The binder covers a largely helical surface of a DNA-binding helix-turn-helix protein from Levilactobacillus. Leucines, a tyrosine, a methionine and a valine provide nonpolar surface there, alongside acidic and basic side chains and exposed backbone.

Target sequence: MIELDLRLIKSRRIELKLTQQDMADYLDMGSKANYSRYESGKYAFDANTIPMLHKVLGIPITKLFTQKVTDSETIASTEEVS

Starting antibody Fv: VH: QVQLQESGPGLVKPSETLSLTCTVSGGLENWWLKAWGWIRQPPGKGLEWIGSISGEGITNYNPSLKSRVTISVDTSKNQFSLKMNSMTAADTAVYYCARLKPSKAALLGLFFASALDYWGQGTLVTVSS VL: QSALTQPPSVSGAPGQRVAISCTGSSANIGGGSKVHWYQQLPRTAPKLLIYGNSKRPSGVPDRFSGSQSGTSASLVITGLQPEDEADYFCQSGDSSLNAAVFGTGTKVTVL

Binder residues carry H: for the heavy chain or L: for the light chain, and residues without a prefix belong to the target. Numbering runs sequentially along each chain instead of following an antibody scheme. Every structure and outcome here is a computed prediction, not a measurement. Each variant is made from the parent, the best design so far.

## Variant 1

Problem: H:N30V/H:L107E makes a CDR-H1 position nonpolar and a CDR-H3 position acidic. How does it compare with the starting design?

Solution: It ranks worse and is dropped. In the parent, H:N30 rests against L16 and hydrogen-bonds to its backbone, while H:L107 nestles against Y26, M52 and K55. The variant cannot be placed reliably, so the explanation is an inference: valine has no side-chain hydrogen-bonding group, and glutamate is costly to bury against a mostly nonpolar patch. Either swap could be responsible.

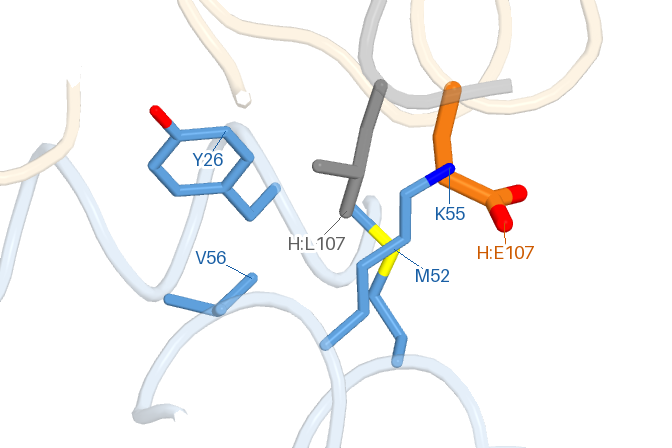
H:L107E is shown with the old side chain in gray, the new one in orange, and target residues Y26, M52, K55 and V56 in blue. In every panel, a dashed line is a polar contact in that particular model; a bond that most other predictions lack is treated as absent in the text.

## Variant 2

Problem: What follows from H:K104H/L:K55Q, which replaces lysines in CDR-H3 and CDR-L2?

Solution: Predicted binding is about unchanged, and the parent stays. H:H104 keeps the lysine's backbone-to-backbone hydrogen bond with D25 and its contact with D28, adding a bond to the Y26 backbone and contact with M52. L:Q55 settles against G30, which the lysine only grazed. The added contacts bring no net gain, perhaps because they merely offset the loss of positive charge near acidic residues.

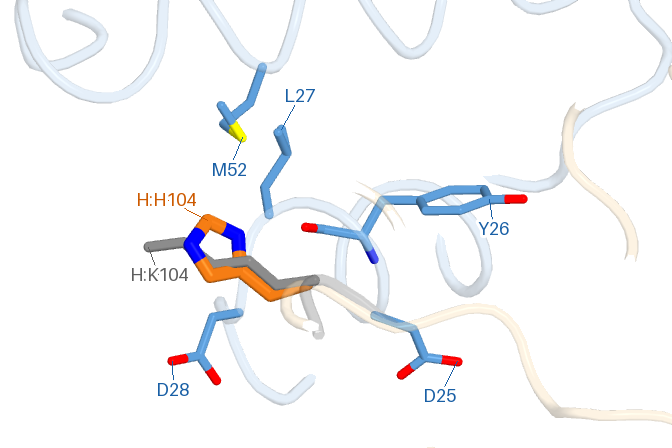
H:K104H is shown with target residues D25, Y26, D28 and M52.

## Variant 3

Problem: H:P102I/L:Y51H alters CDR-H3 and the light-chain framework. What is the predicted effect?

Solution: It is negative, so neither swap is kept. H:P102 lies against Y26 in the parent, and L:Y51 brushes Q21 and D25. No dependable pose emerges for the variant. Proline may both shape the loop and offer a compact surface to the aromatic ring, although the histidine could also be to blame.

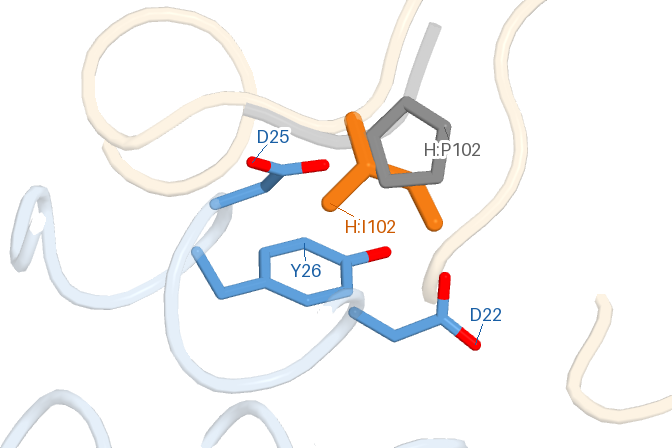
H:P102I appears beside target residues D22, D25 and Y26.

## Variant 4

Problem: How does H:W32M/H:S103L fare, with a slimmer side chain in CDR-H1 and a bulkier one in CDR-H3?

Solution: It is a poorer predicted binder, and the parent stands. H:W32 originally leans on K55, while H:S103 makes only glancing contact with D25 and Y26. The new arrangement is uncertain. Leucine might crowd the acidic D25, or methionine might give up tryptophan's packing without supplying anything in return.

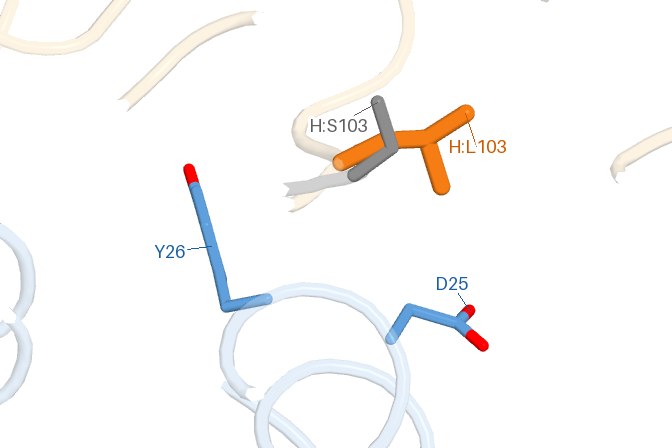
H:S103L is drawn with target residues D25 and Y26.

## Variant 5

Problem: H:L107Y/H:L108A enlarges one CDR-H3 leucine and shortens its neighbor. What happens?

Solution: The pair is predicted to destabilize the complex and is discarded. Both leucines touch M52 in the parent, with H:L107 also reaching Y26 and K55. Without a trustworthy pose, a plausible reading is that the rigid tyrosine fits this patch poorly, that alanine leaves M52 less covered, or both.

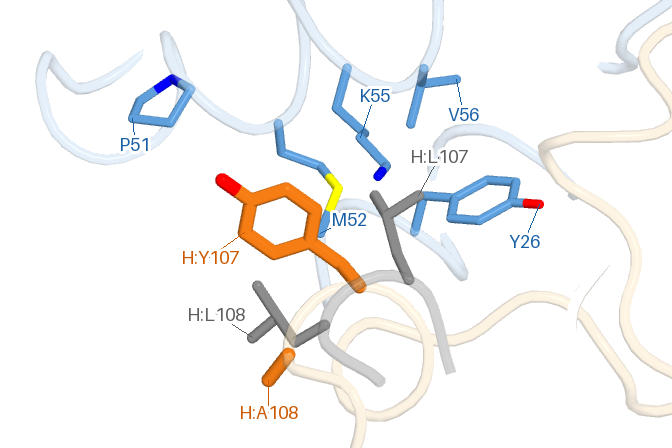
H:L107Y/H:L108A is shown with target residues Y26, P51, M52, K55 and V56.

## Variant 6

Problem: H:A115G removes a methyl group near the end of CDR-H3. How does it rank?

Solution: It ranks better and becomes the parent. Neither alanine nor glycine here contacts the target consistently, and the gains appear in the light chain. L:K34 forms a salt bridge with D28, and L:Y51 now lies against D25 and hydrogen-bonds to it. Glycine may let the loop or the paired domains adjust, bringing the light chain closer to these acidic residues.

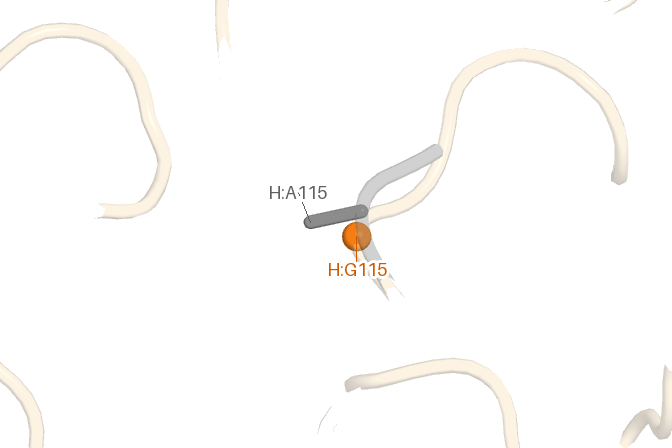
H:A115G is shown with no target residue near enough to draw.

## Variant 7

Problem: What does H:K104M/L:K55D do, turning a CDR-H3 lysine nonpolar and a CDR-L2 lysine acidic?

Solution: It is predicted to impair binding and is not retained. In this parent, H:K104 bonds through its backbone to D25 and touches D28. L:K55 forms a salt bridge with D25, meets G30 and bonds to its backbone. The variant's placement is unresolved. Since histidine and glutamine were tolerated at these positions in the earlier parent, repulsion between the new aspartate and D25 is a reasonable suspect, though methionine may contribute.

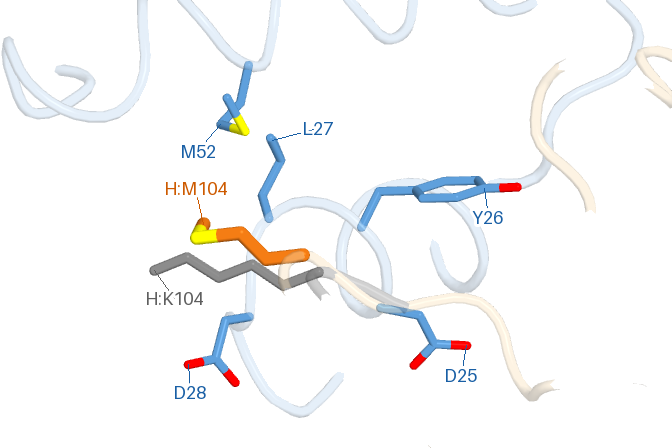
H:K104M appears with target residues D25, Y26, D28 and M52.

## Variant 8

Problem: H:E29P/H:L33Y puts proline and tyrosine into CDR-H1. How does it compare?

Solution: It ranks worse, leaving the parent in place. H:P29 still touches K17, as glutamate did. H:Y33 keeps the leucine's contact with L18 but trades V56 for L16 and Y26, bonding to the L16 backbone. Elsewhere, L:K55 loses its hydrogen bond to G30. Giving up V56, or the negative charge beside K17, may outweigh the new contacts.

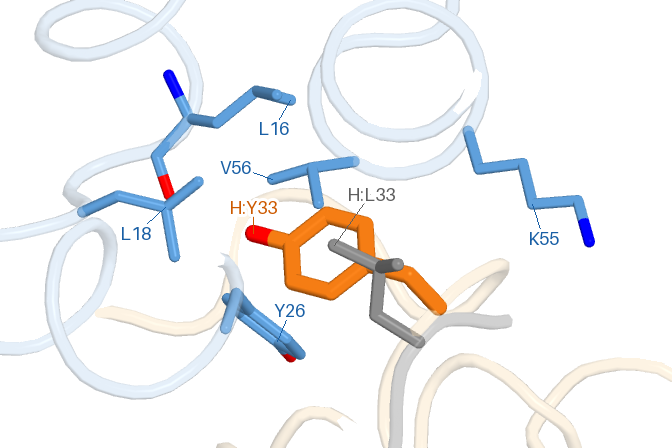
H:L33Y is drawn with target residues L16, L18, Y26, K55 and V56.

## Variant 9

Problem: What is the predicted effect of adding aromatic rings to CDR-H3 through H:P102Y/H:L107W?

Solution: It is strongly negative, and the swaps are dropped. The parent's H:P102 and H:L107 both meet Y26, and the leucine also covers M52, K55 and V56. No reliable pose is found, but large rings could well overfill the space around Y26. That would fit the earlier variants that enlarged either position.

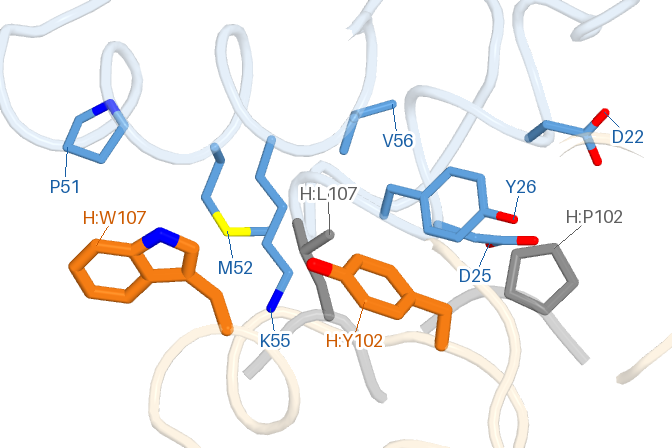
H:P102Y/H:L107W is shown with target residues including D22, Y26, M52, K55 and V56.

## Variant 10

Problem: H:W32R/H:G55A places arginine in CDR-H1 and alanine in CDR-H2. What results?

Solution: The pair is predicted to improve binding and is carried forward. In this parent, H:W32 only skims L16, whereas H:R32 hydrogen-bonds to the backbone of K55 and V56. Arginine's long, donor-rich side chain suits exposed carbonyls near a helix end, apparently enough to offset the like charge of nearby R12. Position H:55 has no lasting target contact before or after, but an indirect contribution remains possible.

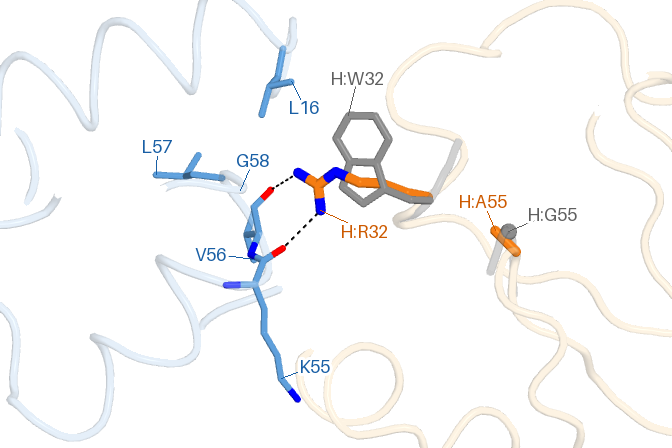
H:W32R/H:G55A appears with target residues L16, K55, V56, L57 and G58.

## Variant 11

Problem: How does H:N30Q/H:K34R fare, with a longer amide and a different basic group in CDR-H1?

Solution: It is a better predicted binder and takes over as parent. H:Q30 keeps the asparagine's bond to the L16 backbone and adds one to that of K17, still packing against L18 though no longer against L16. H:R34 grazes Y26, where lysine had no stable contact. H:E29 gains contact with L16 and a salt bridge to K17, and H:P102 reaches D22. Glutamine's reach may seat the loop better, but neither swap is tested alone.

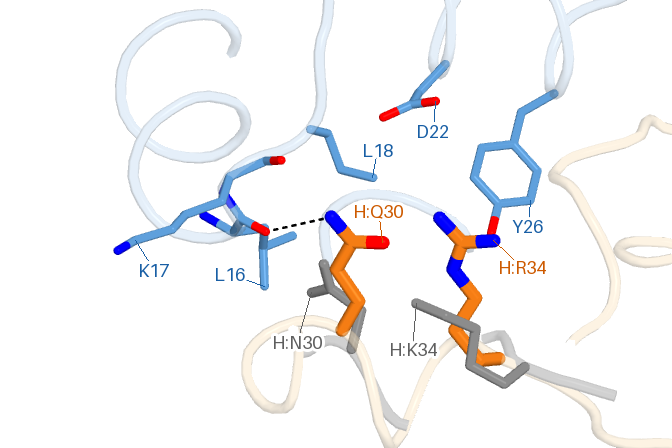
H:N30Q/H:K34R is shown with target residues L16, K17, L18, D22 and Y26.

## Variant 12

Problem: H:Q30W/H:L33M brings tryptophan and methionine into CDR-H1. Where does it rank?

Solution: It ranks far worse and is set aside. H:W30 makes no consistent contact, forfeiting glutamine's bonds to the L16 and K17 backbone. H:M33 stays against Y26 and bonds to it through the binder's backbone, but loses L18 and V56. H:E29 also lets go of L16 and K17. The loop seems to shift away from this edge, and a new salt bridge from H:R34 to D22 does not compensate.

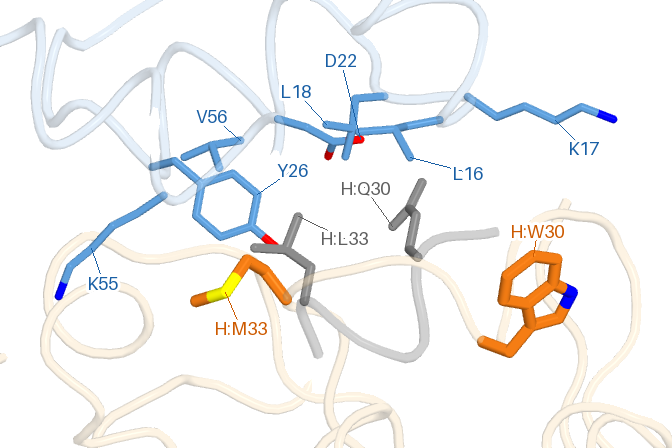
H:Q30W/H:L33M is drawn with target residues including L16, K17, L18, Y26 and V56.

## Variant 13

Problem: What happens when H:R34Y/H:K101P replaces basic residues in CDR-H1 and CDR-H3?

Solution: It is predicted to destabilize the complex greatly, so the parent remains. H:Y34 hydrogen-bonds to Y26, which arginine only brushed, and H:P101 also meets Y26. However, the salt bridge from H:K101 to D25 disappears, H:E29 slips off K17, and H:Q30 loses its K17 bond and L18 contact. The gains at Y26 appear to be a poor exchange for these losses.

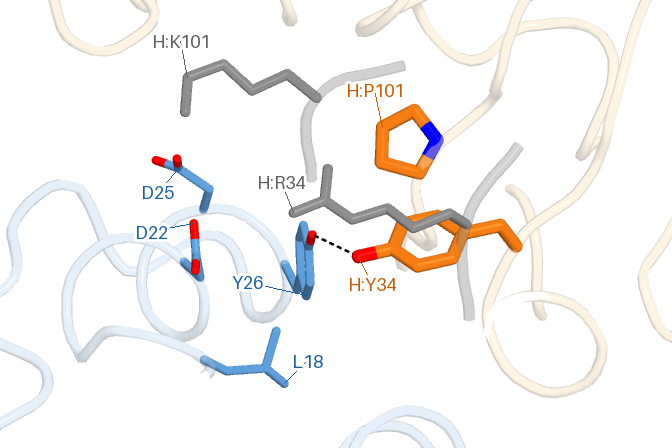
H:R34Y/H:K101P appears with target residues L18, D22, D25 and Y26.

## Variant 14

Problem: H:L100S/L:S54D makes a CDR-H3 position polar and a CDR-L2 position acidic. What is the outcome?

Solution: The pair is predicted to stabilize the complex and joins the parent. Neither position holds a contact with the target before or after, and L:K55 even loses its salt bridge to D25 and its bond to the G30 backbone. The contacts do not explain this gain.

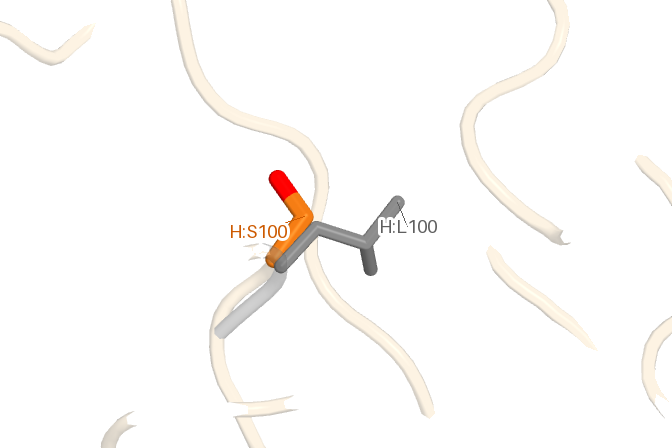
H:L100S is shown with no target residue within drawing range.

## Variant 15

Problem: How does this parent respond to H:L107E/L:K34R, in CDR-H3 and CDR-L1?

Solution: The variant is a far poorer predicted binder and is rejected. H:L107 sits against Y26, M52 and V56 while its backbone bonds to K55, and L:K34 pairs with D28. The variant has no credible pose. Arginine preserves the light-chain charge, so glutamate on the nonpolar patch is the likelier cause, consistent with variant 1, though it is never tested alone.

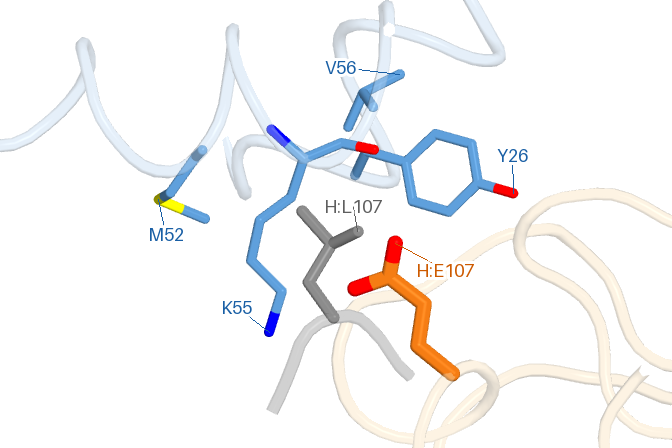
H:L107E is overlaid on the earlier design's pose, with target residues Y26, M52, K55 and V56.

## The resulting design

The best design is variant 14, which carries H:N30Q/H:W32R/H:K34R/H:G55A/H:L100S/H:A115G/L:S54D. It ranks far better than the start, and its interface is predicted with confidence.

Final sequence: VH: QVQLQESGPGLVKPSETLSLTCTVSGGLEQWRLRAWGWIRQPPGKGLEWIGSISAEGITNYNPSLKSRVTISVDTSKNQFSLKMNSMTAADTAVYYCARSKPSKAALLGLFFASGLDYWGQGTLVTVSS VL: QSALTQPPSVSGAPGQRVAISCTGSSANIGGGSKVHWYQQLPRTAPKLLIYGNDKRPSGVPDRFSGSQSGTSASLVITGLQPEDEADYFCQSGDSSLNAAVFGTGTKVTVL

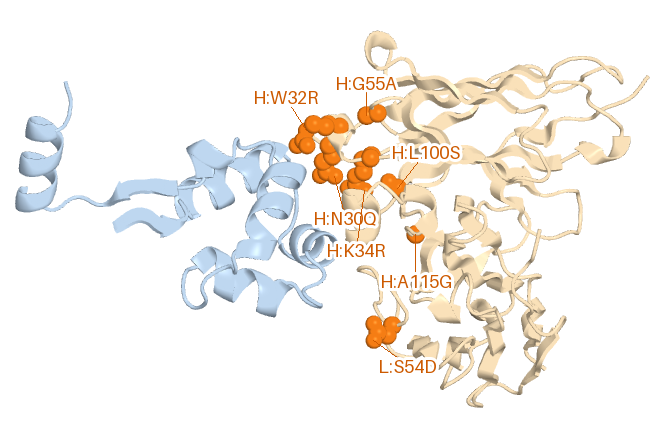
The whole final complex is shown with the target in pale blue, the binder in pale orange, and side chains that differ from the start as orange spheres.

## What this target wants

The predictions favor compact nonpolar side chains around Y26: H:L107 toward M52 and V56, H:L33 toward L18 and V56, and H:P102 against Y26 and D22. Around them, they favor long hydrogen-bond donors that reach exposed backbone, with H:Q30 at L16 and K17 and H:R32 at K55 and V56.

Complementary charges complete the modelled interface, pairing H:E29 with K17, H:K101 with D25 and L:K34 with D28. L:Y51 and the backbone of H:K104 also bond to D25. Glycine at H:115, the only swap tested alone, appears to help indirectly.

The predictions disfavor variants with an acid or a large ring at H:107, extra bulk at H:102, a nonpolar residue at H:30, an acid at L:55, or proline in place of H:K101. Each of these comes from paired swaps, so the blame on any single residue remains an inference.